User: The target is the type II toxin-antitoxin system HicB family antitoxin.

Target sequence: MKKYKIYFRINEYLMINNYEEIKGDLDSRVIAGKDEDDAISKLRKSLERYMKGTETRTYDLEIGSVEER

Starting minibinder: MTLREVRQRIREELPDAFIVDVSNDKERRLIILKIRRRGPEPSSEAGRLLARGEPVVLDLEDYRVTIVPDEDDPYLYIAYIVRKEVLNQ

Backbone model:
């Protein structure tokens, strides 16, 4: 197992009548994994509960840089 | 067409790049994305055009996206997203 620092953003897409917005901030987390893809997969699973959409708010996960630690 | 779909269409054009900043101009109904390339070489035709200083325009269903290179940072692209109805006013 290796440790990876993953930089990411949860994009929030707001869609309200005459108002459209994209929100989110850059964040990071250290995740253990067999490789980068495994660590990213674990990160995605851990974030699922924060990304549940509604009619006016949808989400996706933006992966940035990944550093082996 | 949704904003999430717009982001996906930009991702298809610039698959090796990710969003580092977002600005929302409510008065102009304009969304501005700063998008950063991961590697030293562009990996797409749109990325190669931008590396030469050429703008890229996506004429989508409900939106127009104009992507330009940043003046200072060669890894950075600026995407301007606006609904077409705003352009017709």
């Amino acid at each position: 197992m290796k440790k990876y620092k993953i930089y990411f953003r949860i994009n929030e897409y707001l869609m309200i009548n005459n108002y459209e917005e994209i929100k989110g901030d850059l964040d990071s987390r250290v995740i253990a994994g067999k490789d980068e893809d495994d660590a990213i997969s674990k990160l995605r699973k851990s974030l699922e509960r924060y990304m549940k959409g509604t009619e006016t708010r949808t989400y996706d996960l933006e992966i940035g840089s990944v550093e082996e630690r | 067409m949704t904003l999430r779909e717009v982001r996906q269409r930009i991702r298809e054009e610039l698959p090796d790049a990710f969003i580092v900043d977002v600005s929302n101009d409510k008065e102009r109904r304009l969304i501005i994305l700063k998008i950063r390339r991961r590697g030293p070489e562009p990996s797409s035709e749109a990325g190669r055009l931008l590396a030469r200083g050429e703008p890229v325009v996506l004429d989508l269903e409900d939106y127009r996206v104009t992507i330009v290179p940043d003046e200072d940072d060669p890894y950075l692209y600026i995407a301007y997203i606006v609904r077409k109805e705003v352009l017709n006013q």

All structures and outcomes here are computed predictions, unconfirmed by experiment. What does Arg4Met do in the binder's first helix?

Model: Predicted affinity decreases sharply. Arg4 rests against the target's Tyr13, whereas the methionine candidate has no reliably modelled binding position. Methionine is long but uncharged, so arginine's polar end may matter.

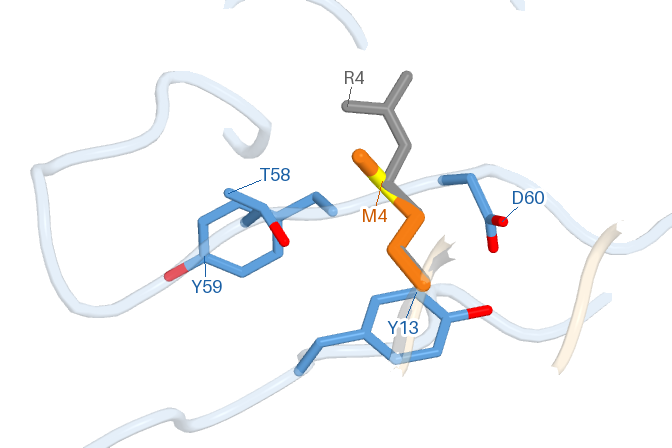
Arg4Met overlaid on the earlier pose, with the old side chain gray, the new one orange, and target residues including Tyr13 and Asp60 blue. Dashes in these pictures mark polar contacts in a single prediction; a bond that most other predictions lack is treated as absent in the text.

User: What about Asn24Tyr, in the binder's first strand?

Model: It brings a large decrease in predicted affinity. Asn24 touches the target's Glu21 and hydrogen-bonds to the backbone of target Ile22. No dependable complex emerges with tyrosine, whose ring may be too long to preserve that bond.

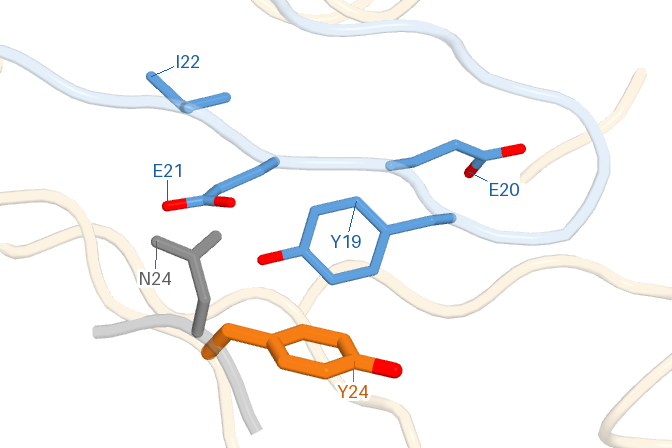
Asn24Tyr overlaid on the earlier pose, beside target Glu21 and Ile22.

User: And Thr2Trp, in a binder loop?

Model: Predicted affinity decreases greatly, and the binder's placement becomes uncertain. Thr2 has no consistent contact with the target, so the contacts do not explain this.

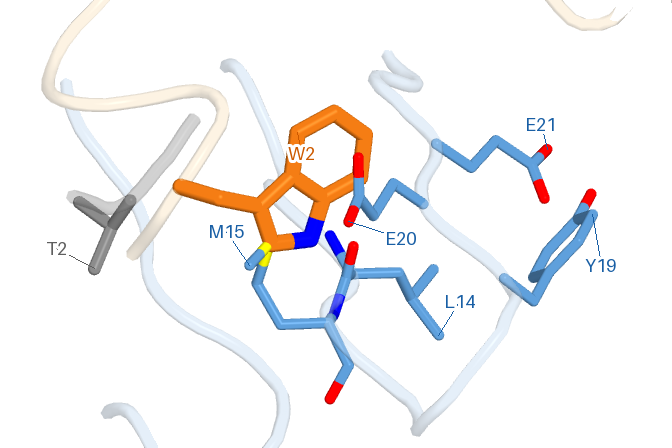
Thr2Trp overlaid on the earlier pose, near target Met15 and Glu20.

User: How does Phe18Ile fare in the first strand?

Model: The decrease in predicted affinity is steep. Phe18 lies against the target's Glu62 and Gly64, and the isoleucine candidate cannot be placed with confidence. A flat ring plausibly covers the shallow surface at a glycine better than a branched side chain.

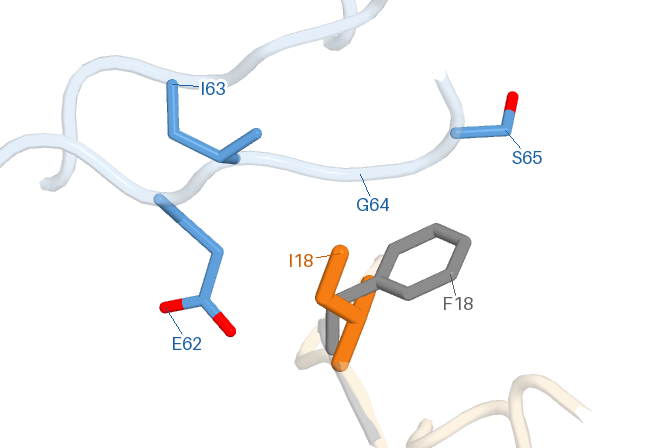
Phe18Ile overlaid on the earlier pose, by target Glu62 and Gly64.

User: Back in the helix, what does Arg4Trp do?

Model: Predicted affinity decreases sharply. Arginine's contact with target Tyr13 gives way to an uncertain complex. Since methionine and tryptophan both fare poorly, hydrophobic bulk seems no substitute for arginine here.

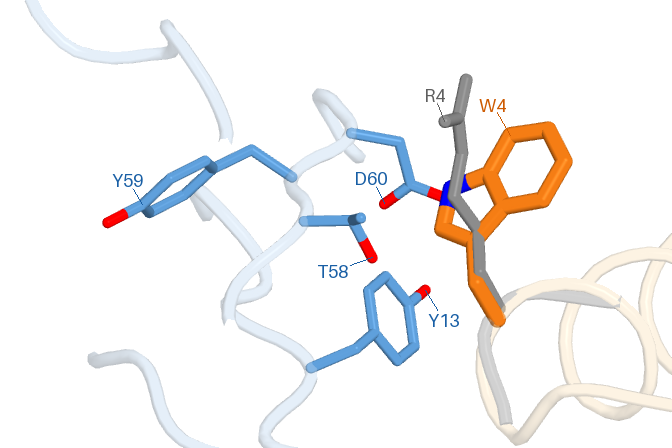
Arg4Trp overlaid on the earlier pose, near target Tyr13 and Asp60.

User: What about Asp21Leu, in the binder's first strand?

Model: There is a large decrease in predicted affinity, with no trustworthy binding arrangement. Asp21 makes no lasting target contact, leaving the cause unclear.

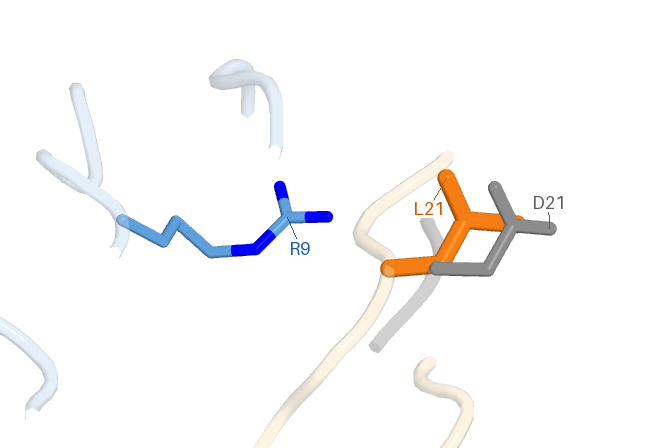
Asp21Leu overlaid on the earlier pose, with target Arg9.

User: And Arg7Lys, in the first helix?

Model: Predicted affinity decreases steeply. Arg7 leans on the target's Tyr13 and forms a salt bridge with its Glu62, while the lysine candidate has no reliable placement. Lysine keeps the charge, suggesting that arginine's reach or flat, hydrogen-bonding tip matters.

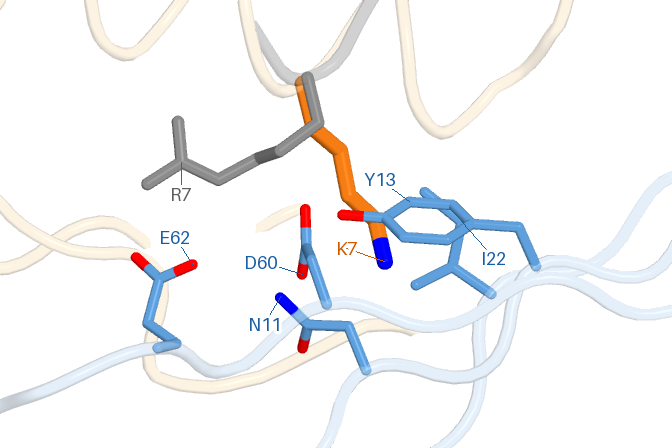
Arg7Lys overlaid on the earlier pose, by target Tyr13 and Glu62.

User: How does Arg7Tyr compare with the running best?

Model: Predicted affinity decreases, though less than with lysine. Tyr7 touches target Tyr13 and Glu62, trading the salt bridge for a hydrogen bond. Elsewhere, among other shifts, binder Arg11 loses its bridge to Glu62 and binder Arg4 gains one to target Asp60. A flat, polar side chain may fill part of arginine's role.

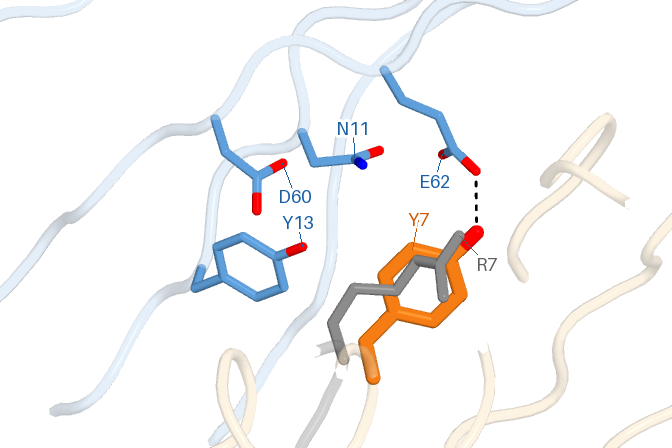
Arg7Tyr with target Tyr13, Asp60 and Glu62.

User: What does Ile19Leu do in the binder's first strand?

Model: Predicted affinity is essentially unchanged, so isoleucine stays. Both residues touch the target's Arg9 and Glu62 and make a backbone hydrogen bond to Glu62, as might be expected of similarly sized aliphatic residues.

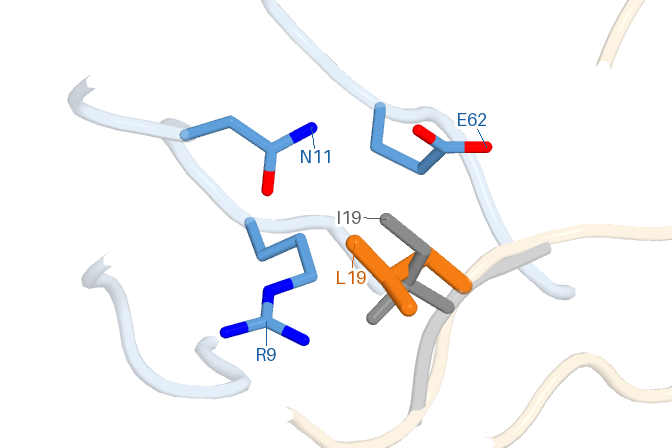
Ile19Leu with target Arg9, Asn11 and Glu62.

User: And Tyr63Leu, in the binder's fourth strand?

Model: This replacement greatly decreases predicted affinity. Tyr63 hydrogen-bonds to the target's Glu20. Leucine's side chain cannot, which may be why no convincing complex is modelled.

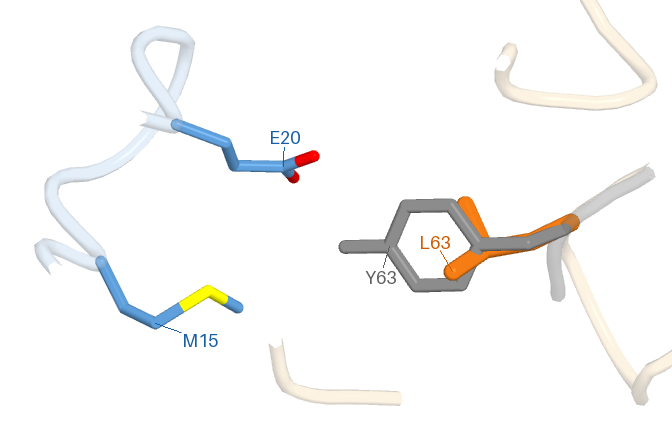
Tyr63Leu overlaid on the earlier pose, near target Met15 and Glu20.

User: What about Ile31Asn, in the second strand?

Model: Predicted affinity holds about level, and the replacement is not kept. Ile31 sits against the target's Glu20, Glu21 and Ile22. Asparagine still touches Ile22 and hydrogen-bonds to the backbones of Glu20 and Ile22. Binder Arg11 and Arg83 lose their respective salt bridges to target Asp60 and Glu20, so gains and losses may cancel.

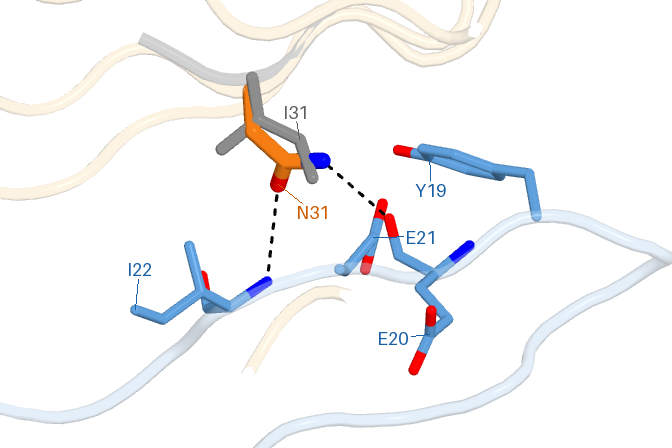
Ile31Asn alongside target Glu20, Glu21 and Ile22.

User: How does Tyr63His fare?

Model: Predicted affinity increases, and this candidate becomes the running best. Histidine retains tyrosine's hydrogen bond to target Glu20. Together with the leucine result, that suggests the carboxylate needs a hydrogen-bond donor here. The unchanged contacts do not show why histidine does better.

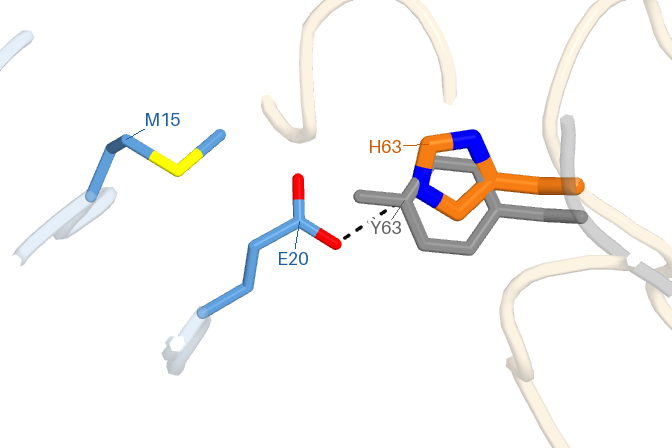
Tyr63His with target Met15 and Glu20.

User: With His63 carried forward, what does Ile31Pro do?

Model: Predicted affinity decreases sharply. Where isoleucine spans target Glu20 through Ile22, proline only grazes Glu20, although binder Lys26 and Leu33 gain contacts. Unlike isoleucine and asparagine, proline also lacks a backbone NH and may distort the strand.

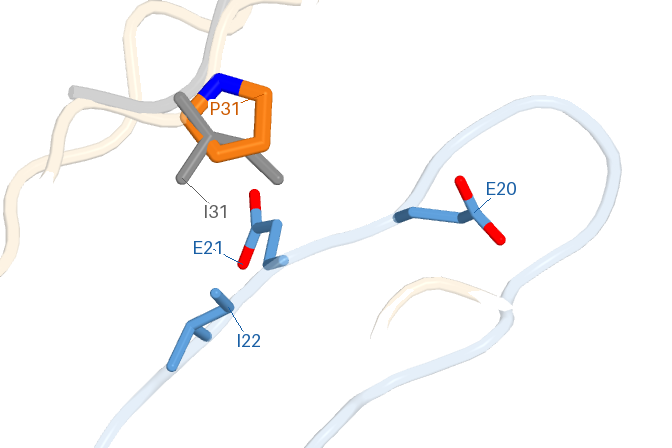
Ile31Pro beside target Glu20, Glu21 and Ile22.

User: And Arg7Lys on this running best?

Model: Again predicted affinity decreases greatly. Arginine's contacts with target Tyr13 and Glu62 give way to an unreliable pose, reinforcing the inference that charge alone is insufficient.

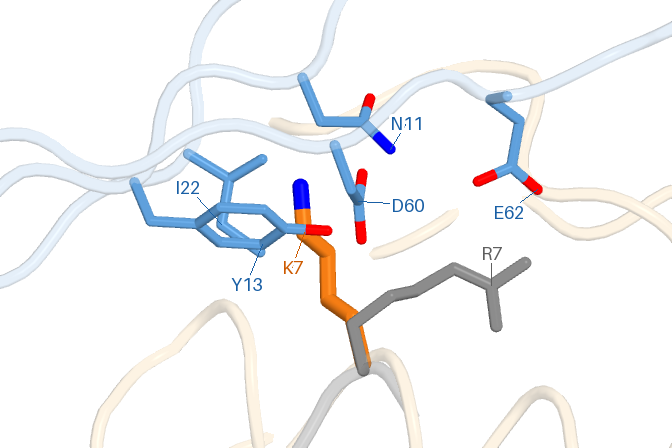
Arg7Lys overlaid on the earlier pose, near target Tyr13, Asp60 and Glu62.

User: What about Ile19Phe?

Model: A large decrease in predicted affinity follows. Phenylalanine keeps the contacts with target Arg9 and Glu62, including the backbone bond, and also reaches target Asn11 and Ile22. However, binder Phe18 loses contact with Glu62. The ring may crowd a site that accommodates isoleucine or leucine, so touching more residues need not help.

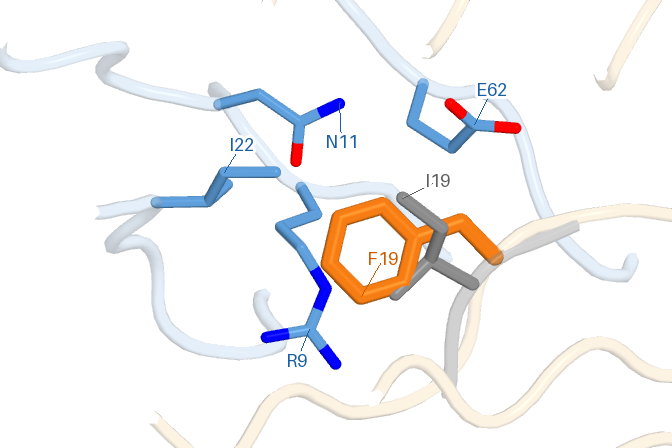
Ile19Phe among target Arg9, Asn11, Ile22 and Glu62.

User: And Val22Phe, farther along that binder strand?

Model: Predicted affinity increases, making this the running best. Valine touches only the target's Ile22, while phenylalanine also reaches its Arg9, Lys23 and Gly24. This patch apparently has room for a broad ring, which can lie against backbone and the nonpolar parts of long side chains.

Other contacts shift too. Binder Leu3 gains a backbone hydrogen bond to target Glu20, and binder Leu33 meets target Ile22. Meanwhile, binder Ile19 leaves target Arg9, and binder Ile31 leaves target Glu21 and Ile22.

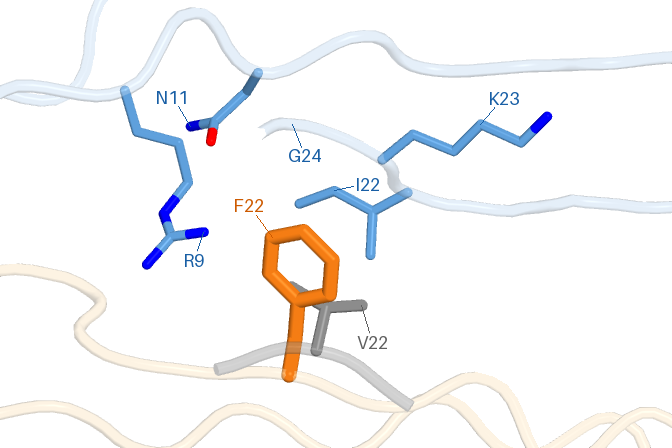
Val22Phe with target Arg9, Ile22, Lys23 and Gly24.

User: Keeping Phe22 and His63, what does Leu3Met do in the first helix?

Model: Predicted affinity decreases steeply. Leu3 nestles against the target's Tyr13, Glu20 and Glu21, with a backbone bond to Glu20, whereas methionine leaves the binding position uncertain. Compact, branched leucine may fit better than a longer, more flexible chain.

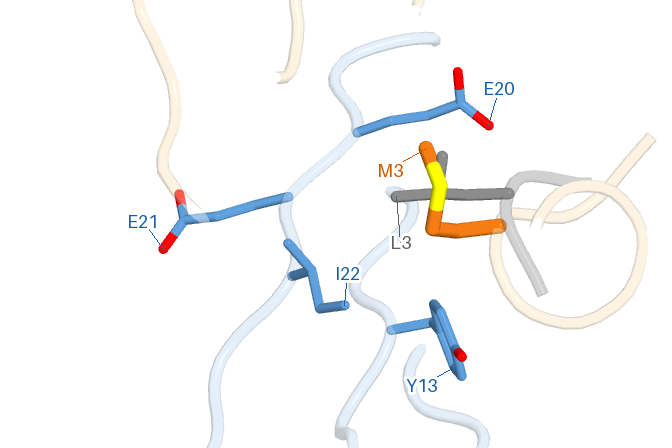
Leu3Met overlaid on the earlier pose, by target Tyr13, Glu20 and Glu21.

User: How does Ile19Arg fare?

Model: It greatly decreases predicted affinity. Ile19 touches target Glu62 and bonds to it through the backbone, but arginine yields no dependable complex despite its complementary charge. As with phenylalanine, size may be the difficulty, possibly compounded by repulsion from target Arg9.

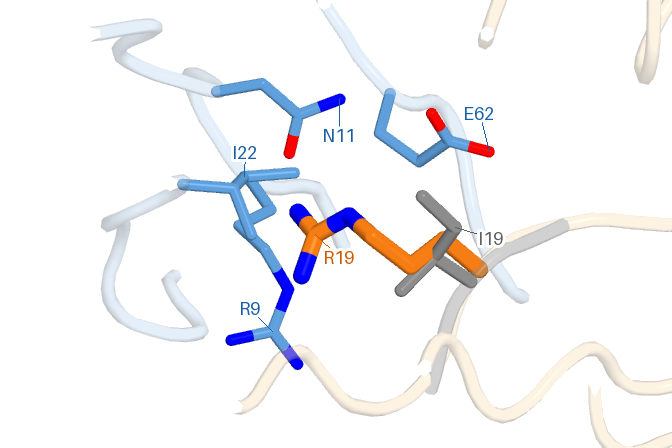
Ile19Arg overlaid on the earlier pose, near target Arg9 and Glu62.

User: Which design is best overall?

Model: The Val22Phe/Tyr63His candidate, with a confidently modelled interface and a large increase in predicted affinity over the start.

Final sequence: MTLREVRQRIREELPDAFIVDFSNDKERRLIILKIRRRGPEPSSEAGRLLARGEPVVLDLEDHRVTIVPDEDDPYLYIAYIVRKEVLNQ

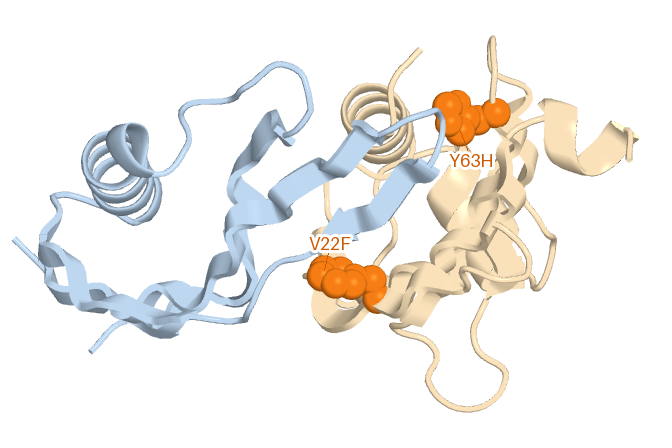
The final complex, with the target pale blue, the binder pale orange and the Val22Phe/Tyr63His side chains as orange spheres.

User: What does this target want from a binder?

Model: The predictions favor polar partners for its acidic residues. Binder Arg7 and Arg11 form salt bridges to target Glu62, and Arg11 also reaches target Asp60. Target Glu20 pairs with binder Arg83 and a hydrogen-bond donor at position 63, preferably histidine. Arg11 and Arg83 are never replaced, so their importance is inferred from contacts alone. Around target Tyr13, the favored helix residues are Leu3, Arg4 and Arg7.

Along the binder's first strand, the predictions favor aromatic rings at 18 and 22, a medium aliphatic residue at 19, and asparagine at 24 to bond with the target's backbone. Binder position 31 accepts isoleucine or, at least in the starting design, asparagine.

They disfavor large side chains at binder positions 19 and 24, proline at 31, leucine at 63, tyrosine at 7 and hydrophobic replacements at 4. Even the conservative Arg7Lys and Leu3Met sharply decrease predicted affinity, as do Thr2Trp and Asp21Leu at positions with no regular target contact.